A histidine sits beside a glutamine on a beta strand of the target, a DUF2691 family protein from Flavobacterium. The surface around that pair includes other strands, a short stretch of helix and several loops. The binder was a three-helix minibinder of 69 residues.

Target sequence: MIIKKIIIAGKSDETVLSITLKDILYCIDNPSSYKWNLLWIEGIGTYEDSILDFEAKINELNNGIQFEFDELIKLSDSMHQILELTLIADLKVEKLIRYETDTQMYKNCKYVIELIDSCFWEFTSSDINTIEIIKQKFDGVFDVENVNFLSL

Starting binder sequence: RKLTIEEIIEIIKEFAEEVIKSGVGKKEARSLLFGVFKFLLEQAEKELNEEVLDILWDYYLEALEEVSK

Every structure and every effect on binding described here was computed, from a model's assessment of the interface, and none was measured.

## Trial 1: positions 27, 57 and 68

Three binder swaps came together: lysine 27 to serine, tryptophan 57 to tyrosine and serine 68 to valine. Predicted binding was stronger, and this became the best design so far.

The model had been unable to place the starting binder reliably. Now Tyr57, on helix 3, lay against the target's Ile44, His80 and Gln81 and hydrogen-bonded to Gln81. Val68 grazed the target's Thr15, while Ser27 made no lasting contact. Tyrosine's ring and hydroxyl plausibly suited this partly polar patch, though no swap was tested alone.

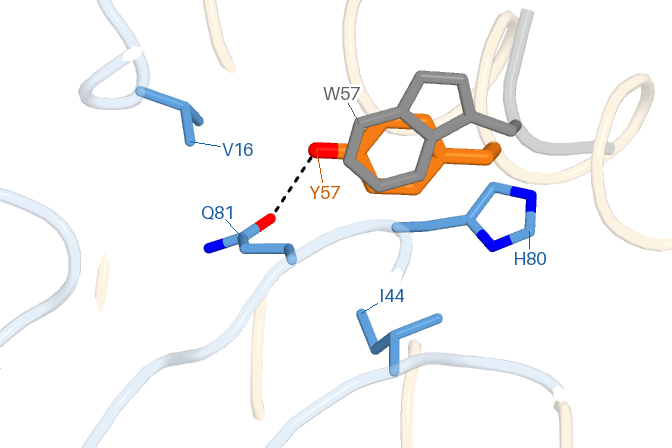
Tryptophan 57 to tyrosine near the target's Ile44, His80 and Gln81, with the old side chain gray, the new one orange and target residues blue. Dashes in these pictures mark polar contacts in a single prediction; the text counts only contacts that most of the models share.

## Trial 2: positions 34 and 54

Swapping phenylalanine 34 to tyrosine and aspartate 54 to glutamate left predicted binding essentially unchanged, and neither was kept.

On helix 2, Phe34 had rested against the target's Glu42, Gly43, Ile44, Gln81 and Leu83. Tyr34 held on to Ile44 and Leu83 and hydrogen-bonded to Glu42, perhaps an even trade of packing for polar contact. Glu54, like Asp54, hydrogen-bonded to the target's His80.

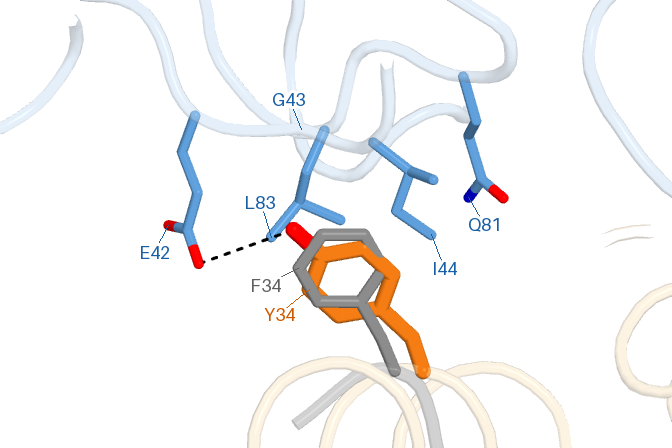
Phenylalanine 34 to tyrosine, with the target's Glu42, Gly43, Ile44, Gln81 and Leu83.

## Trial 3: positions 30, 57 and 65

With arginine 30 to glutamate, tyrosine 57 to glutamate and glutamate 65 to aspartate, the modelled interaction got much weaker. The variant was dropped.

No dependable binding arrangement emerged. Arg30 had hydrogen-bonded to the backbone of the target's Thr15, and Glu65 had leaned on that same residue. Replacing the Tyr57 ring with a charged group may have been especially costly beside the target's nonpolar Ile44.

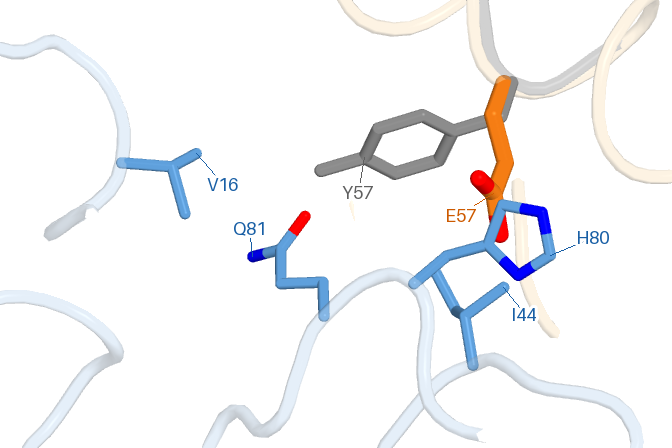
Tyrosine 57 to glutamate, laid onto the earlier design's pose, with the target's Ile44, His80 and Gln81.

## Trial 4: positions 41 and 65

The pairing of leucine 41 to methionine with glutamate 65 to proline was expected to hurt binding, and was set aside.

Leu41 had touched the target's Ile44 and Glu65 its Thr15, but the variant's position was uncertain. Proline lacks the backbone hydrogen that a helix needs, so it may have disturbed the end of helix 3.

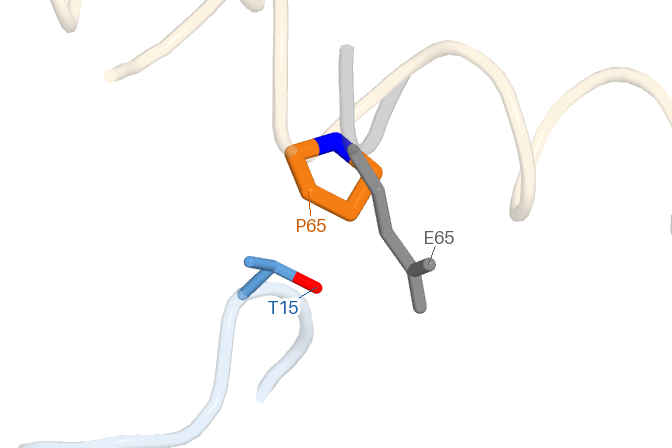
Glutamate 65 to proline, with the target's Thr15.

## Trial 5: positions 30, 37 and 53

This trial combined arginine 30 to glutamine, phenylalanine 37 to tryptophan and leucine 53 to phenylalanine. By the model, the result was far less likely to bind, so it went no further.

The binder found no clear seat. Phe37 and Leu53 had both met the target's Ile44, with Leu53 also reaching Gly45 and His80. Enlarging both could have crowded that strand, while glutamine offered less reach than Arg30.

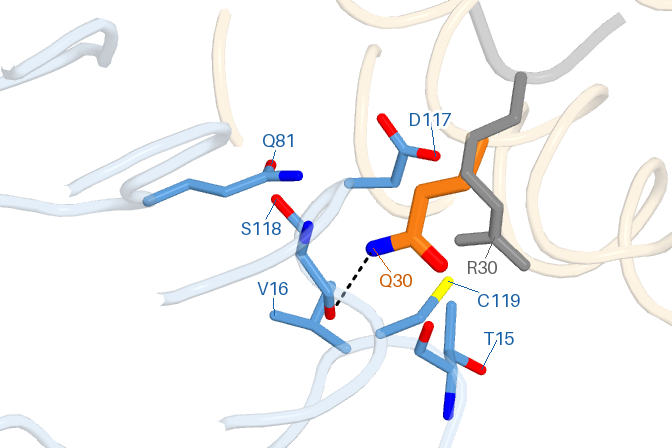
Arginine 30 to glutamine, with target residues including Thr15, Gln81 and Asp117.

## Trial 6: positions 30, 42 and 54

Predicted binding fell sharply after arginine 30 to glycine, glutamate 42 to tyrosine and aspartate 54 to phenylalanine. None was retained.

The model could not settle on a complex. The binder's Glu42 had lain against the target's Leu52, where tyrosine added bulk. Phenylalanine could not reproduce Asp54's hydrogen bond to the target's His80, and glycine tends to loosen helices, so there were several possible causes.

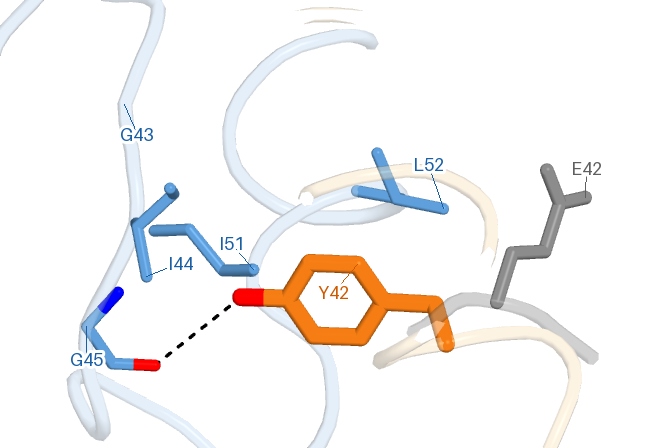
The binder's glutamate 42 to tyrosine, with the target's Gly43, Ile44, Gly45, Ile51 and Leu52.

## Trial 7: positions 21 and 53

Lysine 21 to glutamate and leucine 53 to isoleucine made little difference to predicted binding. The trial 1 design stayed in place.

Position 21, on helix 1, had no regular contact with the target in either form. Ile53 only brushed the target's Thr46 and His80, a looser fit than leucine's, while Val68 settled more firmly against Thr15. These small shifts may have offset each other.

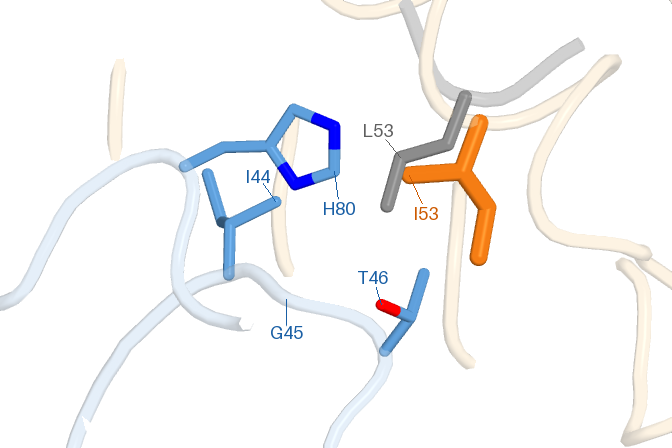
Leucine 53 to isoleucine, with the target's Ile44, Gly45, Thr46 and His80.

## Trial 8: positions 30, 38 and 53

The swaps were arginine 30 to asparagine, lysine 38 to leucine and leucine 53 to histidine. The modelled interaction became far weaker, and they were discarded.

The binder's placement was no longer trustworthy. Lys38 had hydrogen-bonded to the backbone of the target's Gly43, rested against Leu52 and formed a salt bridge with Glu55. Leucine could imitate only the nonpolar part of that role, and histidine made position 53 more polar.

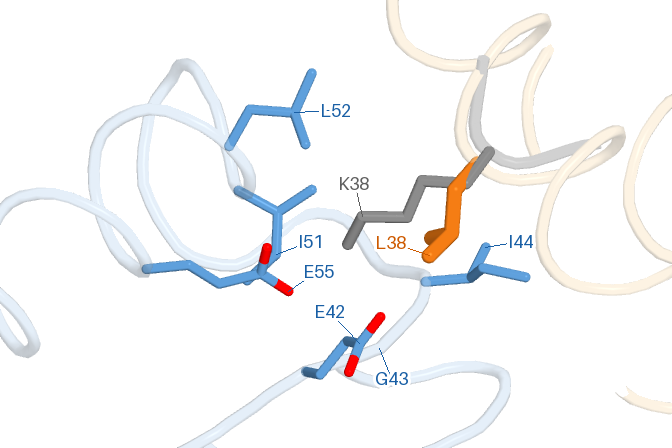
Lysine 38 to leucine, laid onto the earlier design's pose, with target residues including Gly43, Leu52 and Glu55.

## Trial 9: positions 54, 57 and 60

Helix 3 received aspartate 54 to proline, tyrosine 57 to leucine and tyrosine 60 to arginine. Predicted binding was greatly reduced, and the variant was rejected.

Asp54 had hydrogen-bonded to the target's His80, and both tyrosines to Gln81. Changing all of these, with a proline in mid-helix, probably explained why no convincing complex formed.

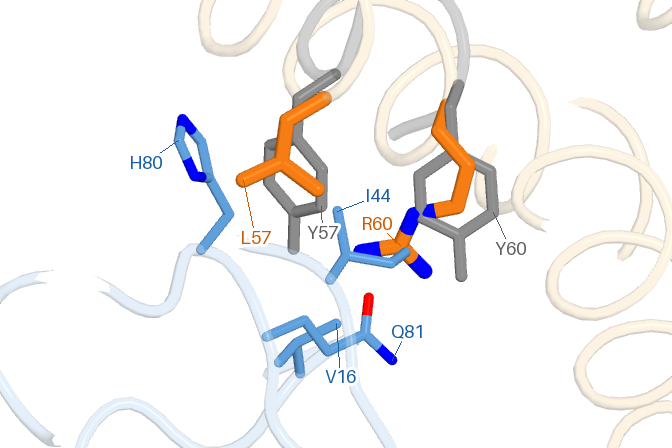
Tyrosine 57 to leucine and tyrosine 60 to arginine, laid onto the earlier design's pose, with the target's Ile44, His80 and Gln81.

## Trial 10: positions 30 and 38

Arginine 30 to glutamate, together with lysine 38 to methionine, was expected to hurt binding badly. Neither was carried forward.

The model lost confidence in where the binder sat. Methionine resembles lysine in length but cannot form a salt bridge with the target's Glu55. Glutamate at 30 may also have been repelled by the target's nearby Asp117.

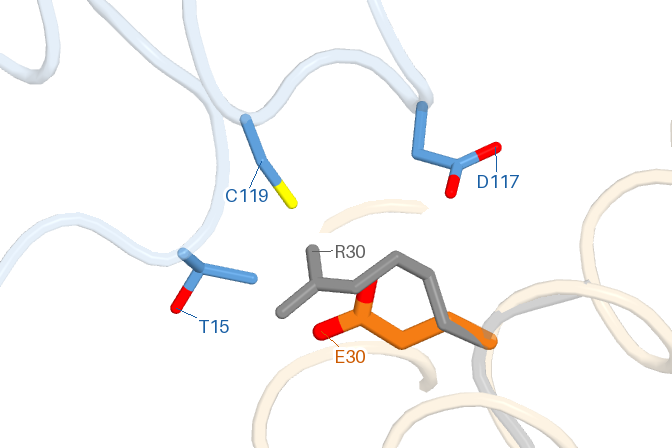
Arginine 30 to glutamate, laid onto the earlier design's pose, with the target's Thr15, Asp117 and Cys119.

## Trial 11: positions 38 and 53

After lysine 38 to valine and leucine 53 to threonine, the model judged the design much less likely to bind. The best design so far remained that of trial 1.

No reliable fit was found. Both new side chains were shorter and branched near the backbone, which helices tend to disfavor. They probably could not reach the target's Gly43 to Gly45 strand as their predecessors had, and the charge facing Glu55 was gone.

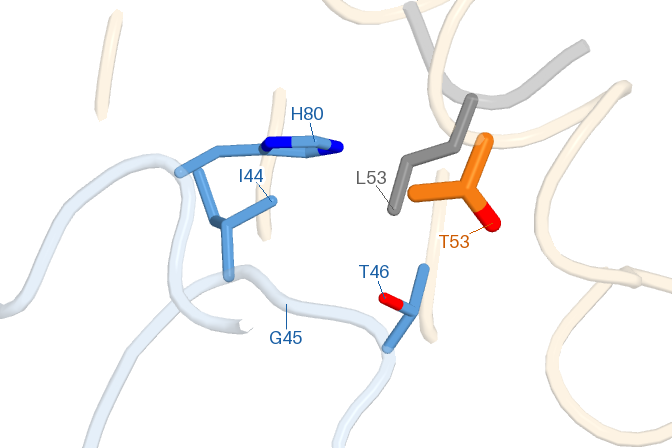
Leucine 53 to threonine, with the target's Ile44, Gly45, Thr46 and His80.

## Trial 12: positions 30 and 31

Two neighbors on helix 2 changed, arginine 30 to isoleucine and serine 31 to asparagine. Predicted binding improved, making this the best design so far.

Ile30 gave up arginine's backbone hydrogen bond and lightly touched the target's Thr15, Gln81, Leu83, Asp117, Ser118 and Cys119. Where Ser31 had made no lasting contact, Asn31 met Leu83 and hydrogen-bonded to Asp117. The binder's Lys26 now hydrogen-bonded to the Glu14 backbone and lay against Thr15, and Ser27 reached Asp117. The pair seemingly let this end of the helix nestle into the target's loops, and the Arg30 bond had proved dispensable.

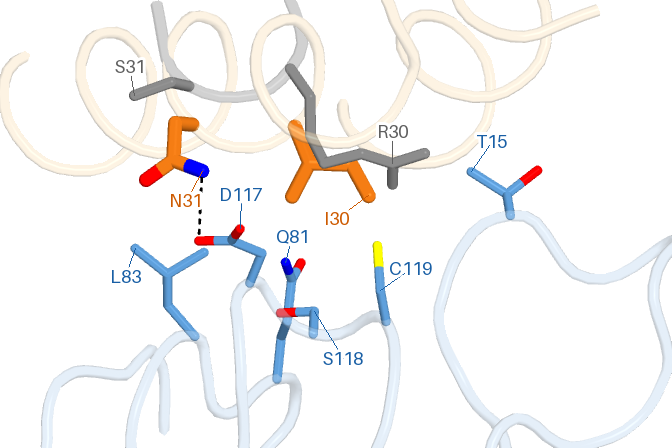
Arginine 30 to isoleucine and serine 31 to asparagine, with the target's Thr15, Gln81, Leu83, Asp117, Ser118 and Cys119.

## Trial 13: positions 38, 41 and 60

Lysine 38 to histidine, leucine 41 to alanine and tyrosine 60 to alanine gave far weaker predicted binding, and were not kept.

The binder could not be positioned with any certainty. Histidine, shorter and mostly uncharged, was probably a poor partner for the target's Glu55. The alanines removed Leu41's light touch on Ile44 and Tyr60's packing and hydrogen bond with Gln81.

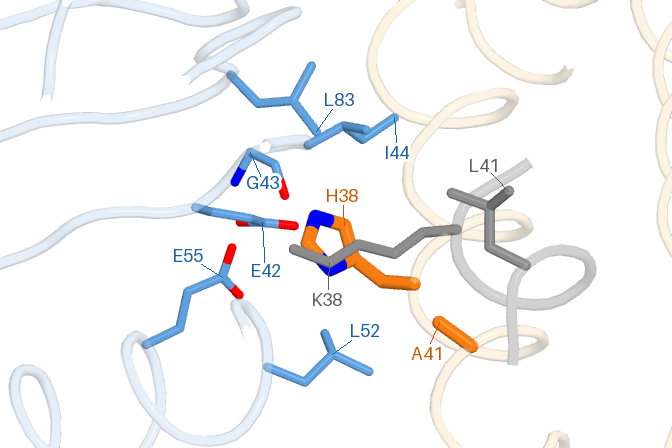
Lysine 38 to histidine and leucine 41 to alanine, with target residues including Gly43, Ile44, Leu52 and Glu55.

## Trial 14: positions 30, 34 and 64

This variant carried isoleucine 30 to leucine, phenylalanine 34 to tyrosine and leucine 64 to tyrosine. The modelled interaction weakened greatly, so it was dropped.

Leu30 met only the target's Ser118, while Ser27 lost its packing with Asp117 and Asn31 with Leu83. Tyr34 hydrogen-bonded to the Gly43 backbone but left Gln81. Tyr64 exchanged packing against Thr15 for a bond to its backbone and contact with Val16. New hydrogen bonds apparently did not make up for the altered fit. Since Tyr34 had been tolerated in trial 2, suspicion fell more on the other swaps or the combination.

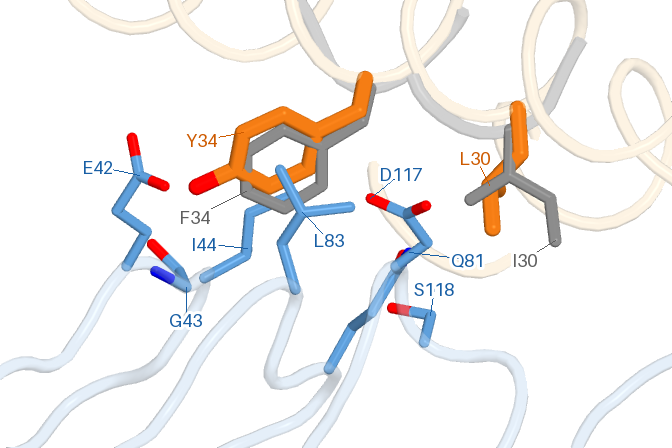
Phenylalanine 34 to tyrosine and isoleucine 30 to leucine, with target residues including Gly43, Ile44, Leu83 and Ser118.

## Trial 15: positions 57 and 64

Swapping tyrosine 57 to arginine and leucine 64 to asparagine was expected to hurt binding severely. Both were abandoned.

Tyr57 had lain against the target's His80 and Gln81, hydrogen-bonding to the backbone of the former and to the latter, and Leu64 had covered Thr15. The variant had no well-defined docking position. Arginine can donate hydrogen bonds but probably could not replace the ring's fit, and asparagine offered little nonpolar surface.

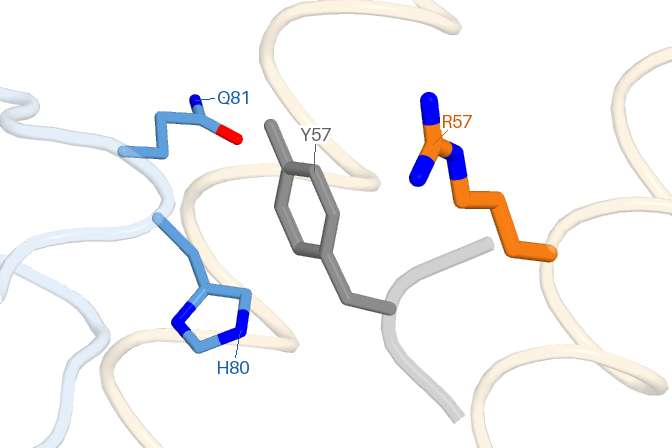
Tyrosine 57 to arginine, laid onto the earlier design's pose, with the target's His80 and Gln81.

## Trial 16: positions 26 and 37

With lysine 26 to asparagine and phenylalanine 37 to methionine, predicted binding dropped steeply, and the swaps were set aside.

Lys26 had reached the target's Glu14 backbone, Thr15 and Cys119, whereas the shorter Asn26 held none of them. Met37 still met Ile44, and the binder's Leu41 and Tyr60 gained packing there. However, Ser27 lost its packing with Asp117 and Tyr57 its hydrogen bond to Gln81, suggesting that the binder had shifted.

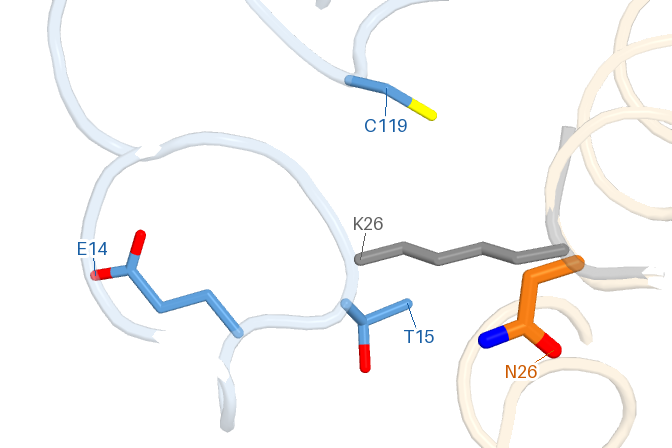
Lysine 26 to asparagine, with the target's Glu14, Thr15 and Cys119.

## Trial 17: positions 26 and 64

Lysine 26 to isoleucine and leucine 64 to serine left a design far less likely to bind, by the model. It was not taken further.

Ile26 made no persistent contact, and Ser64 only skimmed the target's Thr15. The binder's Leu61 picked up Val16, but that apparently could not compensate for loosening the hold of both helices on this loop.

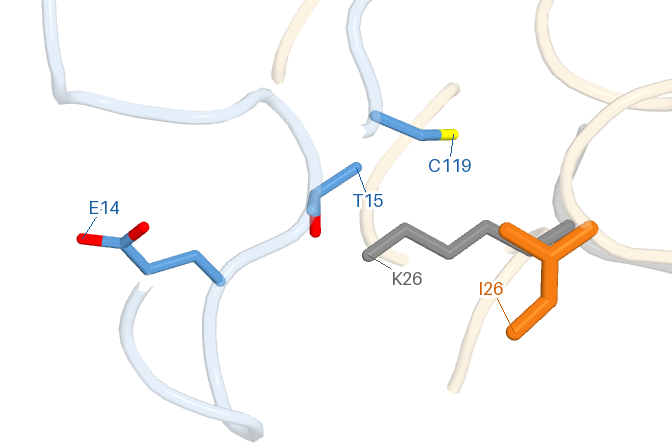
Lysine 26 to isoleucine, with the target's Glu14, Thr15 and Cys119.

## Trial 18: positions 26 and 30

The combination of lysine 26 to glutamine and isoleucine 30 to tyrosine made predicted binding much weaker. The trial 12 design was retained.

Gln26 also failed to engage the target, suggesting that lysine's length and charge mattered. Tyr30 leaned on the target's Thr15 and hydrogen-bonded to Gln81, and the binder's Glu45 reached the target's Ser50. Yet Ser27 and Asn31 lost their contacts around Asp117 and Leu83, perhaps because the larger ring held the helix away.

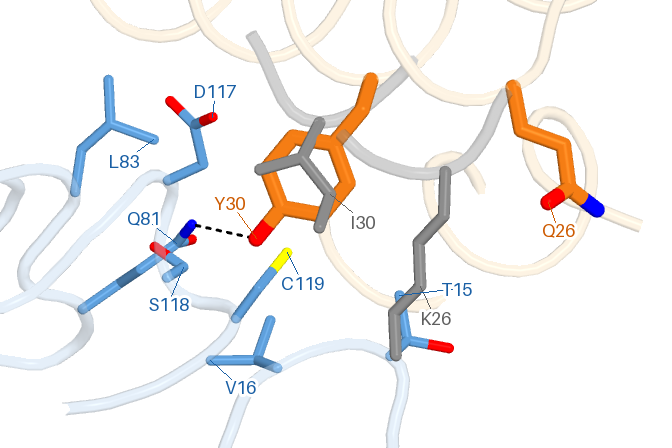
Isoleucine 30 to tyrosine and lysine 26 to glutamine, with target residues including Thr15, Gln81, Leu83 and Asp117.

## Trial 19: positions 1 and 42

Arginine 1 to asparagine, paired with glutamate 42 to valine, was expected to help binding. Both swaps were kept.

Neither residue at position 1 engaged the target steadily. The binder's Glu42 had rested against the target's Leu52, which Val42 touched only faintly. Removing a negative charge near the target's Glu55 might have helped, but the contacts did not explain the gain.

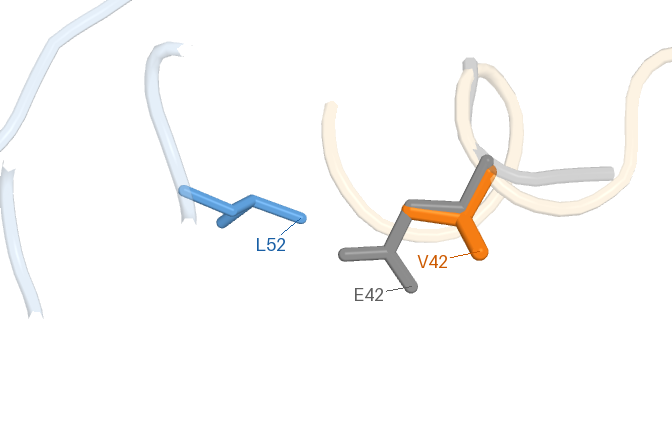
The binder's glutamate 42 to valine, with the target's Leu52.

## What this target wants from a binder

The best design overall came from trial 19 and carried the swaps of trials 1, 12 and 19. Its predicted binding was far stronger than that of the start, and the model was confident of its interface.

Final binder sequence: NKLTIEEIIEIIKEFAEEVIKSGVGKSEAINLLFGVFKFLLVQAEKELNEEVLDILYDYYLEALEEVVK

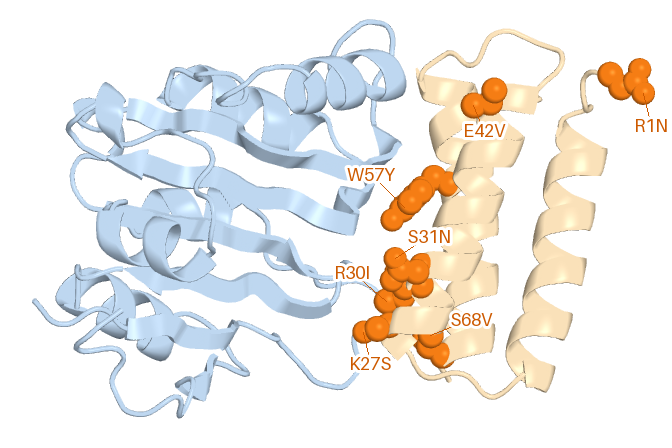
The whole final complex, with the target pale blue, the binder pale orange and side chains that differ from the start as orange spheres.

Because swaps were always tested in groups, the lessons for individual positions were inferences. On helix 3, the predictions favored tyrosines at 57 and 60 around the target's Gln81, an acidic residue at 54 for His80, and leucine or isoleucine at 53. Leu64, Glu65 and Val68 covered the target's Thr15, and Glu50 met its Thr46.

On helix 2, they favored aromatic rings at 34 and 37 over the target's Ile44, flanked by two lysines: Lys38 for the Gly43 backbone, Leu52 and Glu55, and Lys26 for the Glu14 and Thr15 loop. Small polar residues at 27 and 31 hydrogen-bonded to the target's Asp117, alongside a compact isoleucine at 30.

The predictions argued against replacing either lysine, removing the ring at 57 or 60, putting a bulky ring at 30 or a polar residue at 53, and placing proline in helix 3. They also gave no support to gaining a hydrogen bond at the expense of the surrounding fit.